User: How can a helical binder cover a site made largely of β-strands, where leucines, valines and small glycines lie among charged side chains? The target is a DUF5666 domain-containing protein from a Gemmatimonadota bacterium, and the design is a 63-residue minibinder.

Target: MGACGRAAGPPEPGTVRAVLVRPPHDTVRFTAPAVAHRCGRGAGVLVEGIVGGNGVLLWARSGDSSVIGDFPPITRGDSTTPRGAMASFRFMLGEDARGVTFDSGSVMLTRSDGRQALEAQVRGSGLEPVAGQRVRLEATFAAVPLAPASDTASCTVRL

Starting binder: MREDEEREDERREEAFEDYLAFLLFLLRSDDHPAGRRFFRRSYRIFRRHYEEFLREVARRRRR

In silico complex, binder last:
């Protein structure tokens, strides 16, 4: 089994793979199909992946027309930081839906091999407010198709 | 300590508001047909959780 020596390969193209670790060792994992849109104004992208009751949403804002590189977390209402990202995770615990927005860590964005596709990785943590617990958050977006420039998202956040 | 509890309550309140604000951002965008229903339902669920949290804080502060 030479060519098949590894049990797990990279995530499937066009998906997000999410891992959330809740104290003490409760891990939630899901994989969802993902899509991305350019923002209609400014340089930025909105990336989303949803499956069942679970989902990840990523908004990356850039003030220099680049959507590549590291993006630290930005808080709601911040209209002045030129480079930052918001990422929110929704996940199911049985029948109960929970959510958490990352507030520590970073998002790395790149382009996939000259294509209209994005690679992104979220690594960080956030305070899950229902339980009052800090959750470790990871998401890997693999070769997510980026919609044509004529199909943009409204990325106006005034919070 | 009581001040530690108040500081923790403030952090949770901020986290609730951050998540709700991001969901509202998504709901105001007509350009995201995939997931719009998902985010609207998420907003309602999370708003209910936030209201329950605020009631719990109020109960504790009556002492």
């Amino acid at each position: 089994m030479g060519a098949c020596g590894r049990a797990a390969g990279p995530p499937e193209p066009g998906t997000v793979r999410a891992v959330l670790v809740r104290p003490p060792h409760d891990t939630v994992r899901f994989t969802a199909p993902a899509v991305a849109h350019r923002c209609g104004r400014g340089a930025g992208v909105l990336v989303e992946g949803i499956v069942g009751g679970n989902g990840v949403l990523l908004w990356a804002r850039s003030g220099d027309s680049s959507v590549i590189g590291d993006f630290p977390p930005i808080t709601r209402g911040d209209s002045t930081t030129p480079r930052g990202a918001m990422a929110s995770f929704r996940f199911m615990l049985g029948e109960d839906a929970r959510g958490v927005t990352f507030d520590s860590g970073s998002v790395m964005l790149t382009r996939s091999d000259g294509r209209q596709a994005l690679e992104a990785q979220v690594r960080g943590s956030g305070l899950e407010p229902v339980a009052g617990q800090r959750v470790r958050l990871e998401a890997t977006f693999a070769a997510v198709p980026l919609a044509p420039a004529s199909d943009t998202a409204s990325c106006t956040v005034r919070l | 300590m009581r001040e530690d509890e108040e500081r923790e309550d403030e952090r949770r309140e901020e986290a609730f508001e951050d998540y709700l604000a991001f969901l509202l951002f998504l709901l105001r965008s007509d350009d995201h047909p995939a997931g719009r229903r998902f985010f609207r339902r998420s907003y309602r669920i999370f708003r209910r959780h936030y209201e329950e949290f605020l009631r719990e804080v109020a109960r504790r502060r009556r002492r």

Model: It has to bury nonpolar surface while leaving charged and backbone groups either a partner or access to water. This design approaches with two helices and the loop between them. All structures and binding effects here are computed from modelled interfaces, not measured.

User: The first trial is L26M, in helix 1. What happens?

Model: It is expected to help greatly, and becomes the running best. Leu26 touches the target's Leu57, whereas Met26 also reaches Leu46, perhaps because a longer, flexible chain settles better against these leucines. Nearby, the binder's Arg28 and Ser29 gain hydrogen bonds to target Ser154 as its Asp31 loses one.

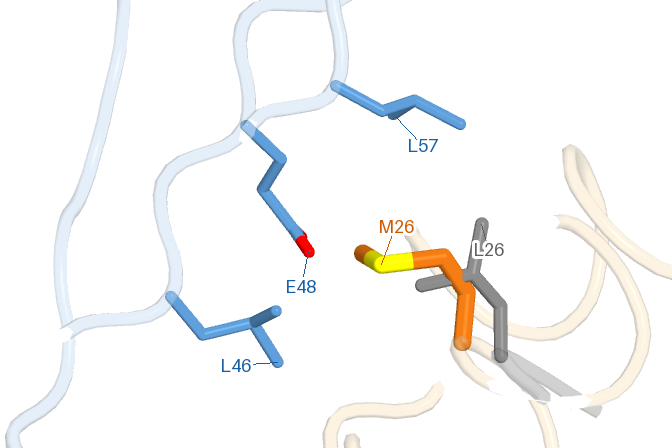
L26M beside target Leu46, Glu48 and Leu57, with the old side chain gray, the new one orange and target residues blue. These views use one predicted model apiece and draw its polar contacts as dashes; the text goes by what most predictions agree on, which may be fewer bonds.

User: What about F38E, in helix 2?

Model: This mutation is expected to hurt badly. Phe38 lies against the target's Ile50, Gly53, Asn54 and Arg90. In a shifted pose, Glu38 meets Gly52 and makes a backbone hydrogen bond with Arg90. A carboxylate probably cannot replace the ring's broad nonpolar cover.

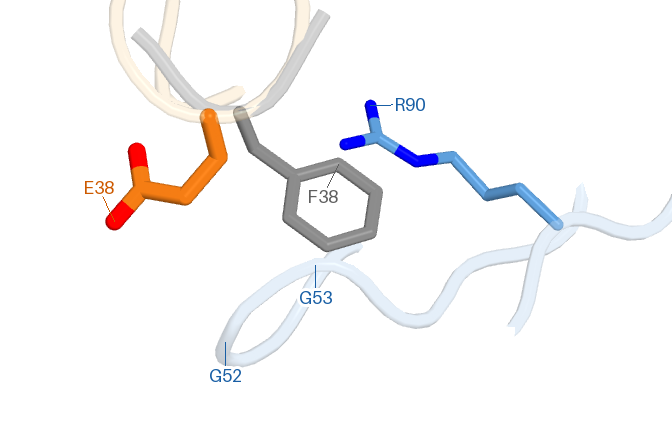
F38E near target Gly52, Gly53 and Arg90, with the old binder laid onto the new pose.

User: And M26I?

Model: It is expected to hurt a great deal, so Met26 stays. Isoleucine still touches target Leu46 and Leu57, but the binder's Arg28 loses its bond to target Ser154. Branching near the backbone may suit this spot less well than methionine's unbranched chain.

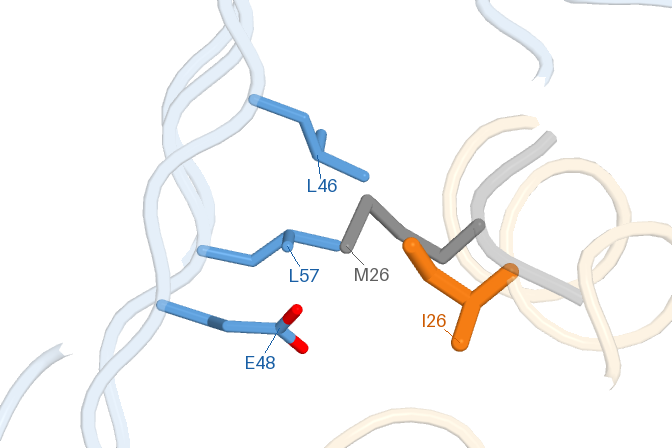
M26I with target Leu46, Glu48 and Leu57.

User: What do R28K and F39S do together, one in each helix?

Model: The pair is expected to hurt severely. In the running best, Arg28 hydrogen-bonds to target Ser154 and Arg158, and Phe39 rests on target Leu57. The variant cannot be placed reliably, so its contacts are unknown. Losing either the guanidinium group or the nonpolar ring could be responsible.

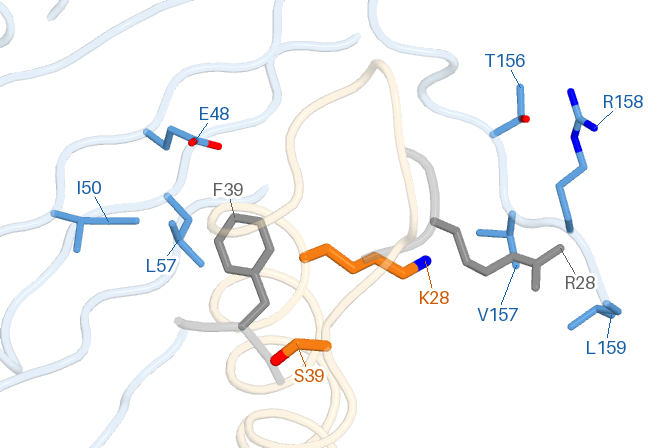
R28K and F39S laid onto the earlier pose, near target Ile50, Leu57 and Arg158.

User: How does F46I fare, further along helix 2?

Model: It is expected to hurt. Phe46 spans the target's Ala97, Arg98 and Gly99, while Ile46 reaches only Arg98, and the binder's His49 trades its hydrogen bond to target Ala97 for one to Asp96. Isoleucine's shape may suit this strand poorly, though the contacts do not establish that a ring is needed.

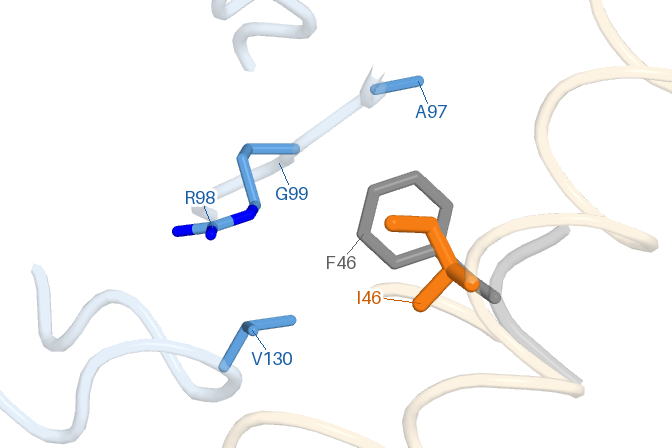
F46I beside target Ala97, Arg98, Gly99 and Val130.

User: What about A15F, in helix 1?

Model: That is expected to hurt greatly. Ala15 tucks its methyl group against target Leu127 and Pro129, and with phenylalanine no dependable binding arrangement emerges. There is probably too little room for a ring.

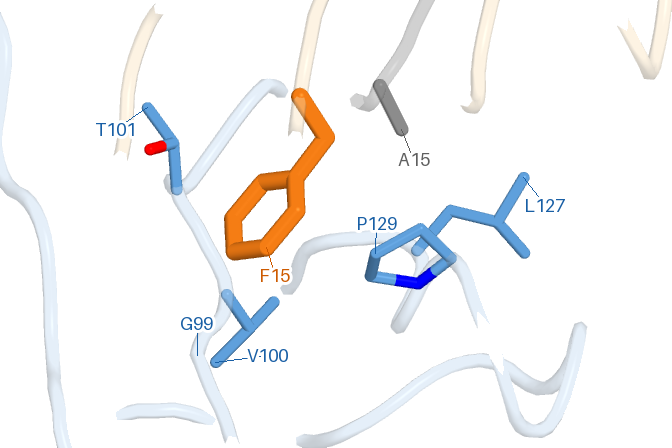
A15F near target Val100, Leu127 and Pro129.

User: And F38Q with R41L, both in helix 2?

Model: Together they are expected to hurt badly. Gln38 makes a backbone hydrogen bond with target Arg90 but gives up the ring's contacts around Ile50. Leu41 removes a positive charge close to Arg90, yet finds no lasting partner. Lost packing may outweigh any relief of repulsion, although the two effects are not separated.

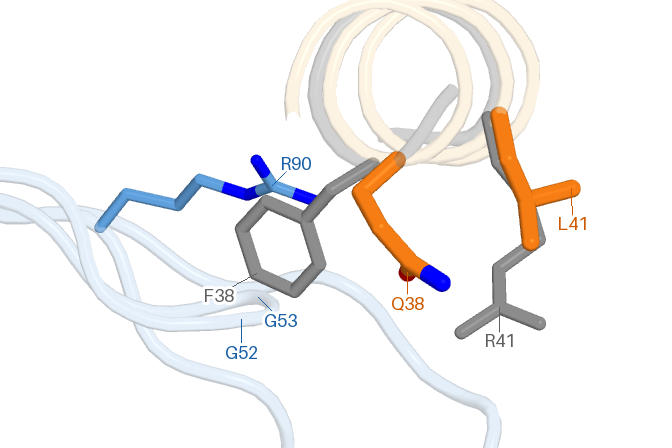
F38Q and R41L near target Gly52, Gly53 and Arg90, with the old binder laid onto the new pose.

User: What happens with H32L, in the loop, plus R41W?

Model: This trial is expected to hurt substantially. His32 touches and hydrogen-bonds to target His37, whereas Leu32 lies against Leu46 and Glu48. Trp41 ends the like-charge encounter with target Arg90 but makes no consistent contact. Placing leucine beside a carboxylate may be costly, but either mutation could be to blame.

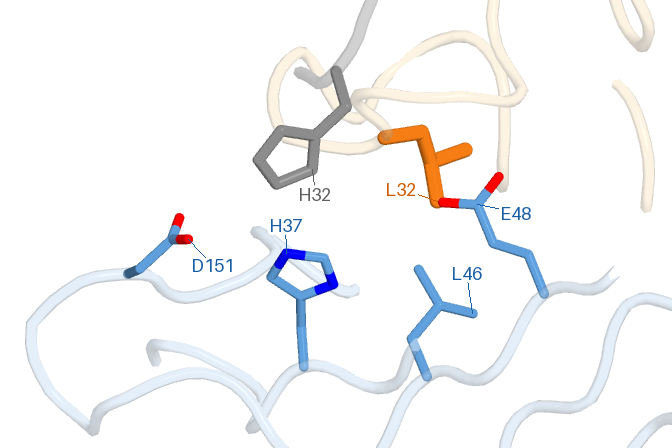
H32L with target His37, Leu46, Glu48 and Asp151.

User: How about S29M, at the end of helix 1?

Model: It is expected to hurt sharply. Ser29 hydrogen-bonds to the target backbone at Ser154 and Cys155. Met29 loses those bonds and leans on target Leu46 and Glu48 instead. A small polar residue seems to let the two backbones approach closely.

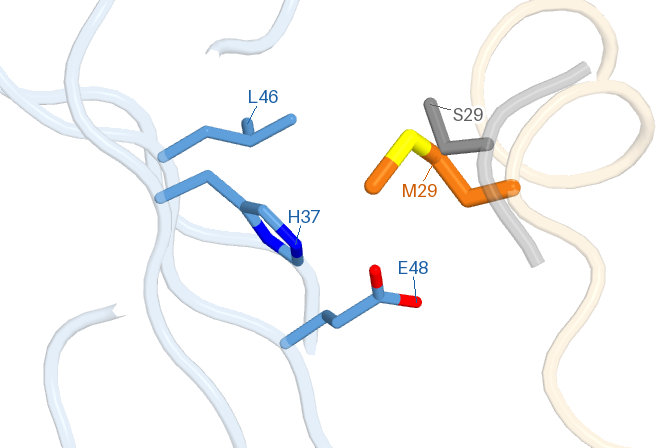
S29M near target His37, Leu46 and Glu48, with the old binder laid onto the new pose.

User: What do F38I and F46L do?

Model: They are expected to hurt greatly. Of Phe38's target partners, Ile38 keeps only Arg90, while Leu46 merely grazes target Ala97, Arg98 and Val130. Neither mutation is isolated, but the result fits the idea that position 38 prefers a flat ring over this glycine-rich surface.

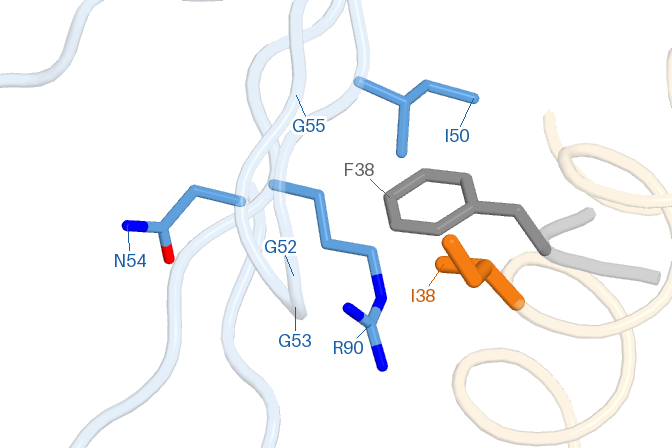
F38I beside target Ile50, Gly53, Asn54 and Arg90.

User: And S42L, in helix 2?

Model: Leucine there is expected to hurt a lot. Ser42 hydrogen-bonds to target Arg90, while Leu42 can only press against it, and the binder's Phe22 loses touch with target Leu58 and Trp59. The extra bulk may disturb the fit while depriving arginine of a polar partner.

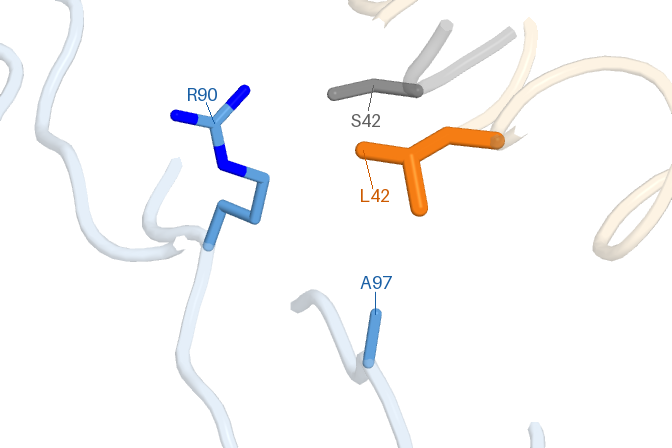
S42L with target Arg90 and Ala97.

User: What about E14R, in helix 1, with S42K?

Model: The combination is expected to hurt severely. Glu14 forms a salt bridge with target Arg76, and Ser42 bonds to target Arg90. Each mutation would put a positive charge near an arginine, so repulsion is plausible, but the variant's position is too uncertain to confirm it.

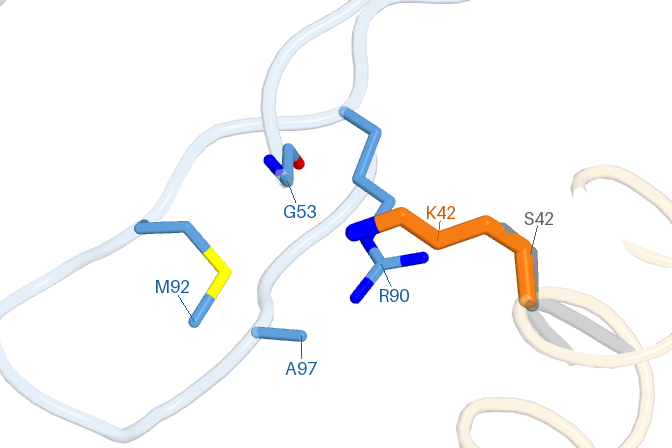
S42K laid onto the earlier pose, near target Gly53, Arg90, Met92 and Ala97.

User: What about D31P, in the loop, with F46A?

Model: This pair is expected to help, and both join Met26 in the running best. Asp31 has no stable target contact, whereas Pro31 nestles against His37 and Ala153. Ala46 gives up the ring's contacts with target Ala97, Arg98 and Gly99, while the binder's His49 gains a hydrogen bond to target Asp96. Proline may stiffen the loop as well as add contact, but neither mutation can take sole credit. Phe46 is evidently dispensable in this setting.

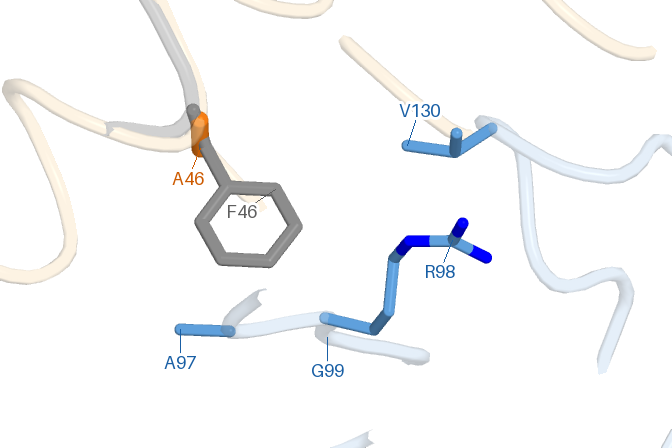
F46A beside target Ala97, Arg98, Gly99 and Val130.

User: How does Y19N fare, in helix 1?

Model: It is expected to make little difference, so Tyr19 stays. Its ring rests on target Ser88 and Gly99, while Asn19 hydrogen-bonds to the backbone of Gly99 and to both the backbone and side chain of Thr101. The polar bonds may roughly repay the lost packing.

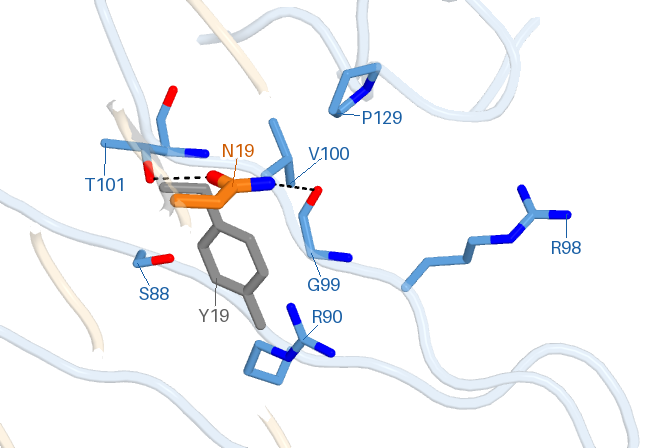
Y19N with target Ser88, Gly99 and Thr101.

User: And D18A with H49Q, one in each helix?

Model: The expected effect is neutral, and neither is kept. Ala18 only brushes target Arg76, losing Asp18's salt bridge, and the binder's Glu14 loses its bridge too. Gln49 retains histidine's contacts with target Ala97 and Val130, but not the bond to Asp96. These polar links may add little net benefit, since water competes for them.

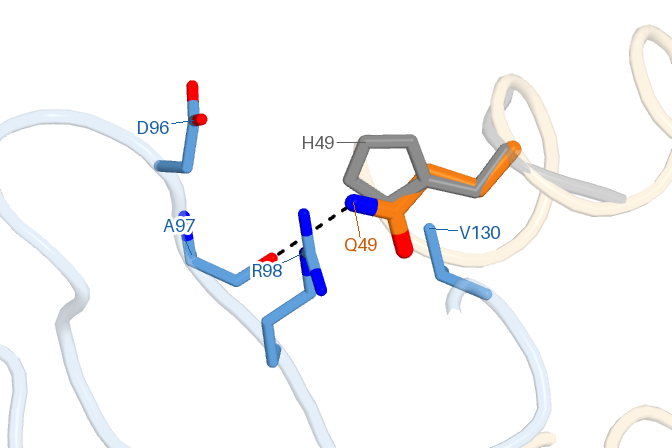
H49Q near target Asp96, Ala97, Arg98 and Val130.

User: What do Y19F and F39P do together?

Model: They are expected to hurt badly. Tyr19 touches target Ser88 and Gly99, and Phe39 now covers target Ile50 and Leu57, but the variant has no trustworthy placement. Proline both removes a phenyl ring and tends to break helices, making it the likelier cause, though the missing tyrosine hydroxyl could contribute.

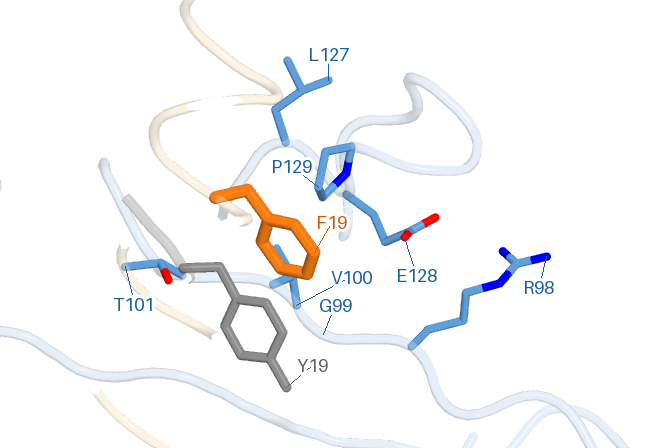
Y19F laid onto the earlier pose, near target Gly99, Val100, Thr101 and Pro129.

User: How about H32S, in the loop?

Model: It is expected neither to help nor to hurt, so His32 remains. Histidine sits against target His37, while serine just skims Glu48. The histidine contact seems to matter little here, possibly because the binder's Pro31 also touches His37.

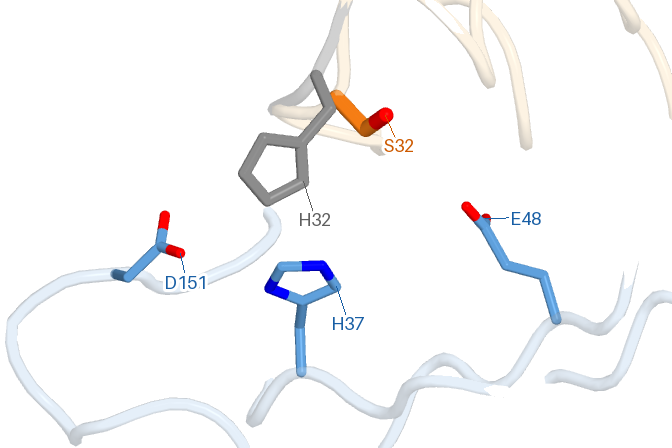
H32S with target His37, Glu48 and Asp151.

User: Which design is best overall, and what does this target want from a binder?

Model: The best carries L26M, D31P and F46A. It is predicted to be far better than the start, with a confidently modelled interface.

Final binder: MREDEEREDERREEAFEDYLAFLLFMLRSDPHPAGRRFFRRSYRIARRHYEEFLREVARRRRR

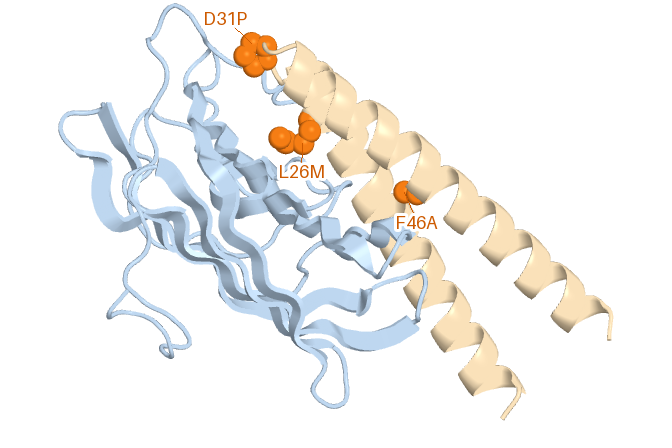
The final complex, with the target pale blue, the binder pale orange and side chains that differ from the start as orange spheres.

The predictions favor a closely fitted nonpolar core: flexible Met26 against target Leu46 and Leu57, aromatic Phe38 over target Ile50, Gly53 and Arg90, and small Ala15 beside target Leu127 and Pro129. The binder's Phe16, Phe22, Phe25 and Phe39 extend this surface, although the first three are untested and Phe39 changes only alongside other mutations.

Around that core, they favor small hydrogen-bonding residues, with Ser29 meeting the target backbone at Ser154 and Cys155, and Ser42 meeting target Arg90. Pro31 and Ala46 are favored as a pair. Acidic side chains face target Arg76, but not every salt bridge appears necessary, and binder positions 18, 19, 32 and 49 tolerate some change.

The predictions argue against bulk at binder positions 15, 29 and 42, branched side chains at 26 and loss of the ring at 38. Less certainly, they also argue against proline within helix 2 and new positive charges facing the target's arginines.